# Fitting a nanobody to a charged helical surface

The site on dynein regulatory complex protein 8-like, from Cydia, posed a problem of mixed chemistry. Its helices and an adjoining loop placed glutamates and lysines beside leucine, proline and tyrosine, so a binder had to cover nonpolar surface while accommodating charges of both signs.

Target sequence, possibly a single domain: MAKNEPKIQANNDMEKKIMEEFEVFDHSGKQVVDVREIGTILRSLGCCPTEAEVQEVILATENKEATGNIPLSNFLPYMCKVLMEHR

Starting nanobody: QVQLVESGGGSVQAGGSLRLSCAASGNTFRIFNMGWFRQAPGKEREGVAALSVYDGKTYYADSVKGRFTVSLDNAKNTVYLQMNSLKPEDTALYYCAAGLRVDVDDYLSVSEYDYWGQGTQVTVSA

Backbone model:
């Protein structure tokens, strides 16, 4: 169990799917992923992002220290907004 | 690129009310936070009120709590600042700001915002 408490929980099927695909790449168990994996995560969610779109995700969600990590706490609300607005 | 245009400023006597509007245009899809800031002559720009577009939570400076209300009309990409019980010390140029980052440490900090409007003047006479 990671040290980040409380742990983020899904409130609906969309959030559950986003978290499931994110978790595949959360190798440390701390609910973070490497920025280099975002394109793959987006494609596993059914998106077809351009490289520019991948960069937009990274710019909005990468930790503020810009150390190449994207926390789930940033990724989940971002993806919920993106998926809700494009449907 | 995002453009922000404020309106609704003007002159009012103390105790009166004004409603400011900020219309966002351009690539507004990417906006996660909206804020209102103000700057009186000779003073630093300070945060007044802000909201998170994602969850609708609102944040207020202590000096305006209970008097000002920030709200959002997502359909029109417009944020409002309802200012009641106005005081002479509320006199300032009021700016709308938009932030693109999901995470925010201080919703009332200038450094959290990426795009700014031109400002609208609010003048409150005694």
């Amino acid at each position: 169990m990671a040290k980040n408490e409380p742990k983020i929980q899904a409130n609906n099927d969309m959030e559950k799917k986003i978290m499931e695909e994110f978790e595949v790449f959360d190798h440390s168990g701390k609910q973070v992923v490497d920025v280099r994996e975002i394109g793959t995560i987006l494609r596993s969610l059914g998106c077809c992002p351009t490289e520019a779109e991948v960069q937009e995700v990274i710019l909005a969600t990468e930790n503020k220290e810009a150390t190449g990590n994207i926390p789930l706490s940033n990724f989940l609300p971002y993806m919920c907004k993106v998926l809700m607005e494009h449907r | 690129q995002v453009q922000l245009v404020e309106s609704g400023g003007g002159s009012v006597q103390a105790g009166g009310s004004l409603r400011l509007s900020c219309a966002a245009s351009g690539n507004t899809f990417r906006i996660f936070n909206m804020g209102w800031f103000r700057q009186a002559p000779g003073k630093e720009r300070e945060g007044v009120a802000a909201l998170s577009v994602y969850d609708g939570k609102t944040y207020y400076a202590d000096s305006v709590k209970g008097r000002f209300t920030v709200s959002l009309d997502n359909a029109k990409n417009t944020v409002y600042l309802q200012m009641n019980s106005l005081k002479p010390e509320d006199t300032a140029l009021y700016y709308c700001a938009a932030g693109l980052r999901v995470d925010v440490d201080d919703y009332l900090s200038v450094s959290e915002y990426d795009y700014w409007g031109q400002g609208t003047q609010v003048t409150v006479s005694a």

All structures, and all verdicts on binding, were computed rather than measured. Residues are numbered sequentially along each chain, without an antibody numbering scheme.

In the starting model, the binder's CDR1 loop lay against target Glu56 and the helix bearing Lys81, which CDR2 also touched. CDR3 met the target around Ala60, Lys64 and Asn74. Each step mutated the best design so far, and only improvements were carried forward.

## Step 1: R30D+R101Q

After R30D+R101Q, the binder was predicted to hold the target more loosely than the starting design did. Binder Arg30 had formed a salt bridge with target Glu56, while Arg101 had hydrogen-bonded to the target backbone at Leu59 and Glu62. The variant could not be placed reliably. Aspartate may have repelled Glu56, but the two mutations were not separated.

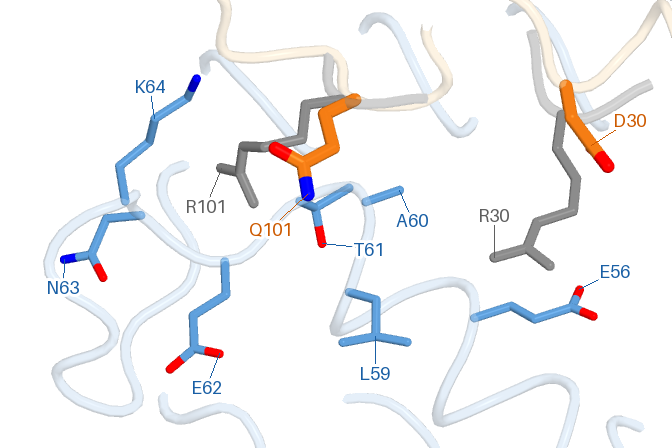
R30D and R101Q are shown near target Glu56 and Leu59 through Lys64, with old side chains gray, new ones orange and target residues blue. Dashes in these pictures mark polar contacts in a single prediction; the discussion ignores those that don't recur across predictions.

## Step 2: D103A+D105Y

The computed outcome for D103A+D105Y, against the starting design, was a loss. Binder Asp103 had hydrogen-bonded to target Asn74, and binder Asp105 had paired with target Lys64. No dependable pose emerged, though removing two carboxylates near a lysine plausibly cost electrostatic attraction.

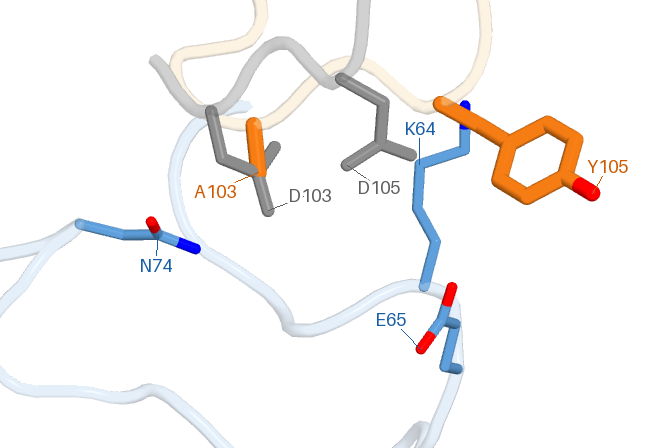
D103A and D105Y are shown with target Lys64, Glu65 and Asn74.

## Step 3: D103L

The D103L variant was expected to bind worse than the starting design. Leucine resembles aspartate in shape, but its side chain cannot hydrogen-bond to target Asn74. Its contacts remained uncertain, so a need for polarity here was only an inference.

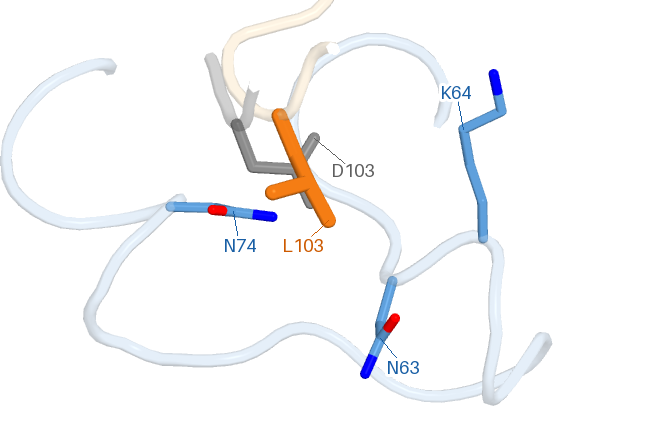
D103L is shown with target Asn63, Lys64 and Asn74.

## Step 4: F29M+D105E

The F29M+D105E mutant looked, in prediction, like a step backward. Binder Phe29 had rested against target Val82, Glu85 and His86. Methionine removed that ring, while glutamate lengthened the acid facing target Lys64. Without a trustworthy pose, neither could be singled out.

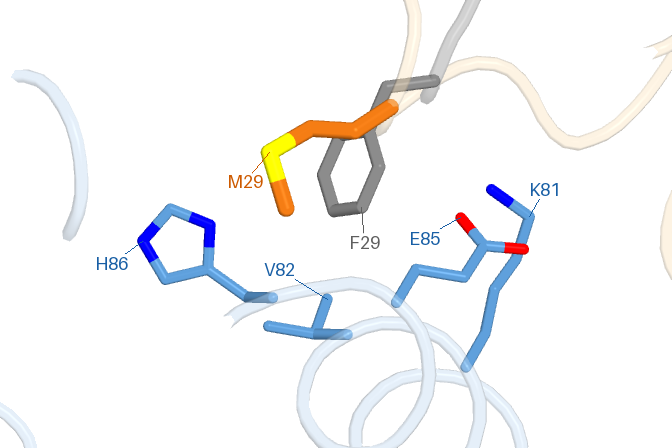
F29M is shown with target Lys81, Val82, Glu85 and His86.

## Step 5: F32E+D103N

After F32E+D103N, the modelled grip was looser than that of the starting design. Binder Phe32 had covered target Pro77, Tyr78 and Lys81. Burying a charge there may have been costly, as may neutralizing binder Asp103, but the new arrangement was unresolved.

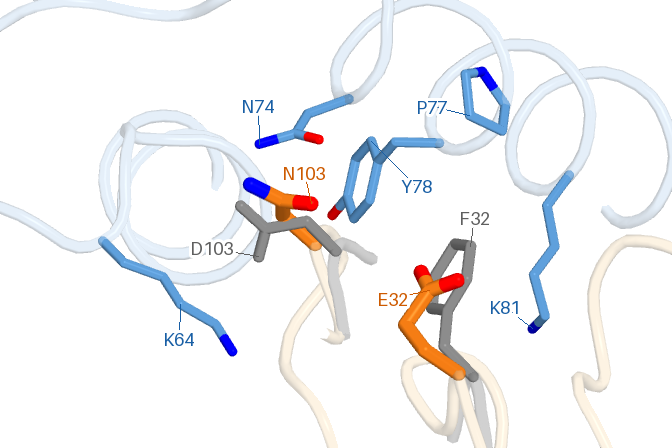
F32E and D103N, laid onto the earlier design's pose, are shown with target Lys64, Asn74, Pro77, Tyr78 and Lys81.

## Step 6: R101K

The predicted result of R101K was a loss relative to the starting design, and no pose was convincing. Lysine preserved the charge, which suggested that arginine offered something more. Its guanidinium group can donate hydrogen bonds in several directions, suiting the backbone carbonyls of target Leu59 and Glu62.

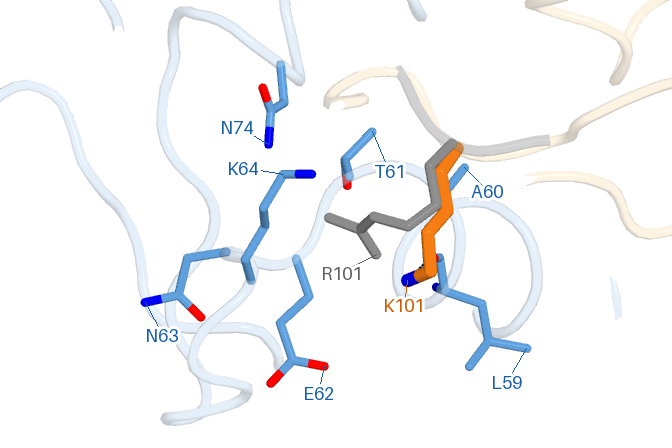
R101K is shown with target Leu59 through Lys64 and Asn74.

## Step 7: F29Y

The F29Y variant was predicted to bind better than the starting design. Binder Tyr29 retained the backbone hydrogen bond to target Lys81, but exchanged packing on target Val82, Glu85 and His86 for a hydrogen bond to Glu56. The added hydroxyl apparently let one residue link two parts of the site. This became the best design so far.

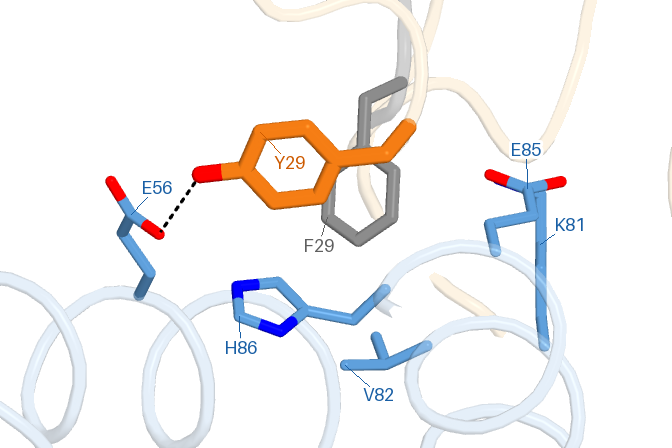
F29Y is shown with target Glu56, Lys81, Val82, Glu85 and His86.

## Step 8: D103G

The D103G mutant looked like a large computed setback from the F29Y design. Glycine removed the side chain that had touched target Lys64 and Asn74, and it may also have made CDR3 more flexible. The complex could not be modelled with confidence.

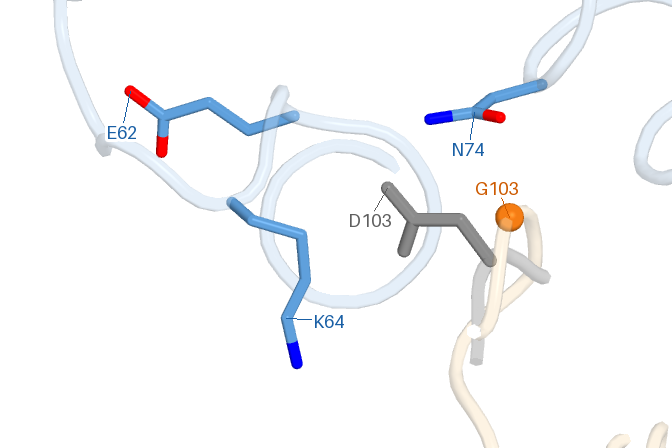
D103G is shown with target Glu62, Lys64 and Asn74.

## Step 9: Y29L+R101W

After Y29L+R101W, the binder was expected to hold on far more loosely than the best design so far. Leucine lacked the hydroxyl that had reached target Glu56, and tryptophan replaced the guanidinium at the target backbone with a bulky ring. Either could have contributed, and no reliable pose distinguished them.

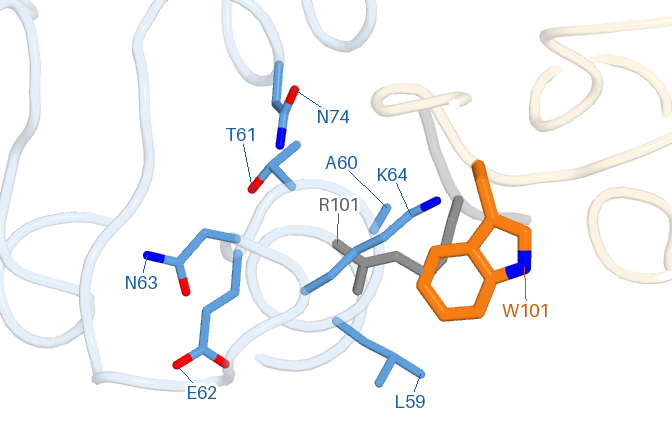
R101W is shown with target Leu59 through Lys64 and Asn74.

## Step 10: F32Y

The computed outcome for F32Y was a large loss against the best design so far. The ring that had lain on target Pro77, Tyr78 and Lys81 gained only a hydroxyl. That group perhaps lacked room or a partner, although the geometry was too uncertain to tell.

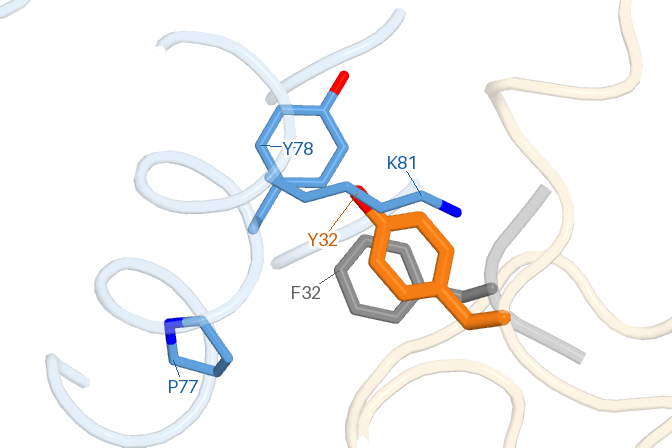
F32Y is shown with target Pro77, Tyr78 and Lys81.

## Step 11: F32L+V104I

The F32L+V104I variant was predicted to bind far worse than the best design so far. Branched leucine may have fitted the target helix poorly. Binder Val104 had only grazed target Lys64, but isoleucine could have altered the loop, and no settled pose clarified the cause.

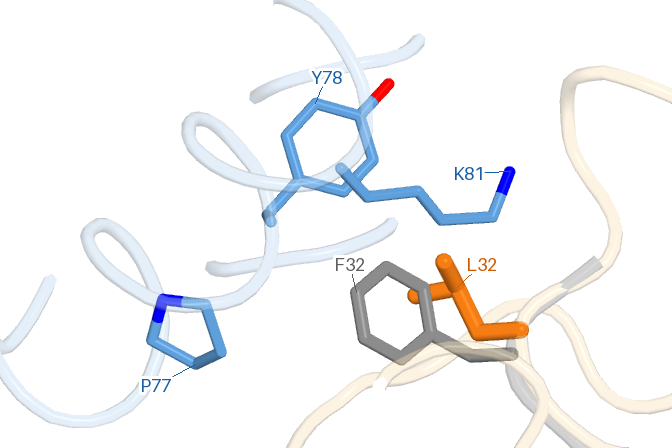
F32L is shown with target Pro77, Tyr78 and Lys81.

## Step 12: R30N

The R30N mutant looked, by computation, weaker than the F29Y design. Binder Asn30 hydrogen-bonded to target Glu56 and Tyr78, and binder Asp103 gained a backbone hydrogen bond to target Lys64. These additions apparently did not repay the loss of arginine's packing and salt bridge with Glu56.

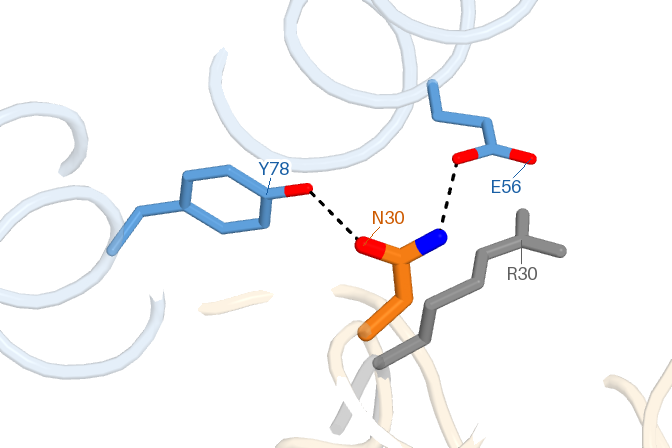
R30N is shown with target Glu56 and Tyr78.

## Step 13: D103Q

After D103Q, the binder was predicted to hold on more tightly than the F29Y design. Binder Gln103 gave up target Asn74, stayed against Lys64, and hydrogen-bonded to the Lys64 backbone and to Glu65. Elsewhere, binder Arg101 lost its contacts with target Glu62 and Lys64, and binder Asp105 came near the like charge of target Glu65. The reach of a longer, neutral amide seemingly outweighed these costs. F29Y+D103Q was carried forward.

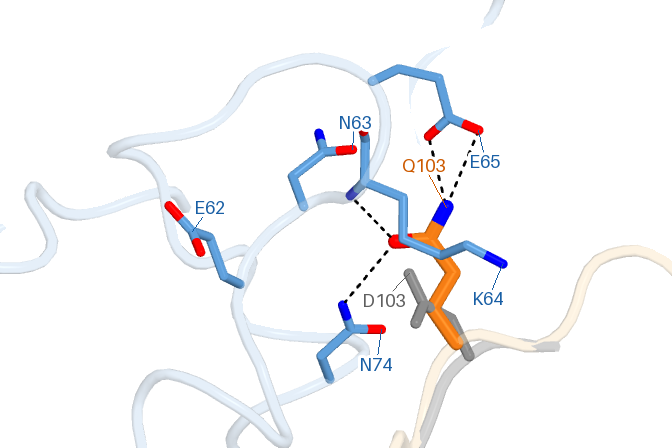
D103Q is shown with target Glu62 through Glu65 and Asn74.

## Step 14: Y54E

The modelled result of Y54E was a loss against F29Y+D103Q. Binder Tyr54 had touched target Pro77, whereas Glu54 lay against target Lys81 and formed a salt bridge with it. Target Glu56 gained a salt bridge to binder Arg30 but lost its hydrogen bond to binder Tyr29. The ion pairs may have been worth less than the contacts surrendered.

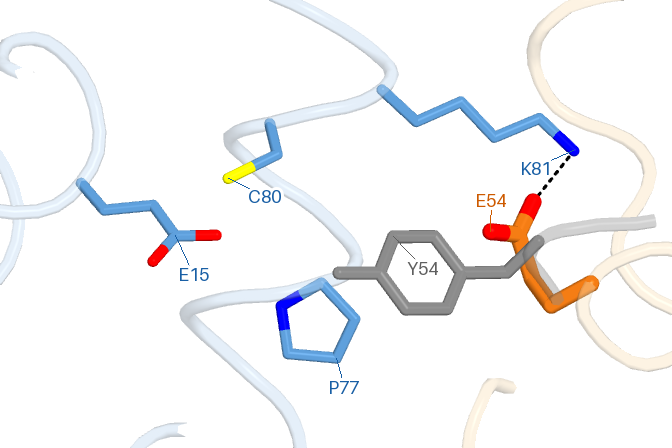
Y54E is shown with target Glu15, Pro77, Cys80 and Lys81.

## Step 15: F32M+Y54L

The F32M+Y54L variant was expected to bind better than the best design so far. Binder Met32 kept target Tyr78 and Lys81 but released Pro77, while binder Leu54 covered both Pro77 and Lys81. Binder Arg101 regained contact with target Lys64, and binder Ile31 lost a backbone hydrogen bond to target Lys81. The two nonpolar replacements may have shared the helix surface more comfortably, but neither was tested alone. Both were retained.

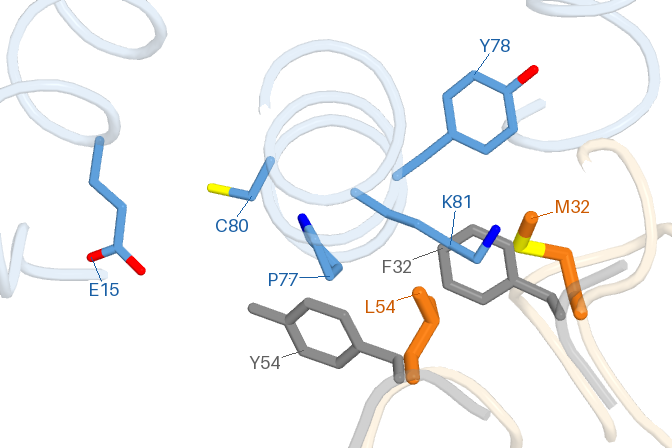
F32M and Y54L are shown with target Pro77, Tyr78, Cys80 and Lys81.

## Step 16: Y29W+E112S

The Y29W+E112S mutant looked, in prediction, far weaker than the best design so far. Binder Trp29 kept contacts with target Lys81 and Arg87 but lost the hydrogen bond to Glu56, and binder Ser112 offered no replacement for the salt bridge to target Lys64. Binder Gln103 switched from target Glu65 to Asn74, while binder Asp105 left Glu65 and settled against Lys64. Losing two polar anchors plausibly explained the result, though their shares were unknown.

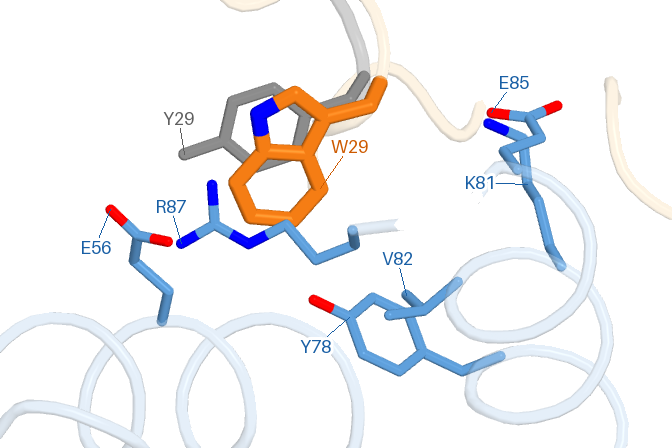
Y29W is shown with target Glu56, Tyr78, Lys81 and Arg87.

## The design with F29Y+F32M+Y54L+D103Q

The best design overall came from step 15 and was predicted to bind far better than the start, with a confidently modelled interface.

Final sequence: QVQLVESGGGSVQAGGSLRLSCAASGNTYRIMNMGWFRQAPGKEREGVAALSVLDGKTYYADSVKGRFTVSLDNAKNTVYLQMNSLKPEDTALYYCAAGLRVQVDDYLSVSEYDYWGQGTQVTVSA

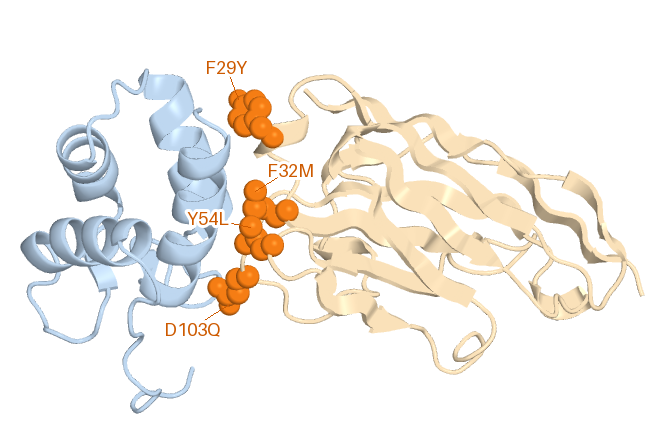
The final complex is shown with the target pale blue, the binder pale orange and the side chains that differ from the start as orange spheres.

Around target Glu56, the predictions favored a hydrogen-bonding tyrosine at binder position 29 and arginine at 30. Over target Pro77, Tyr78 and Lys81, they favored nonpolar side chains, with binder Met32 and Leu54 as a pair. Along target Leu59 through Glu65, they favored arginine at binder position 101 and the long amide of glutamine at 103. Binder Val102, never varied, supplied a backbone hydrogen bond to target Ala60, while binder Asp105 and Glu112 paired with target Lys64.

The single mutations argued against asparagine at binder position 30, tyrosine at 32, glutamate at 54, lysine at 101, and leucine or glycine at 103. Replacing the acids at 105 or 112 was also disfavored, though only alongside other mutations. Overall, the predictions favored polar groups with the reach to meet a specific partner, flanking nonpolar cover of the helix.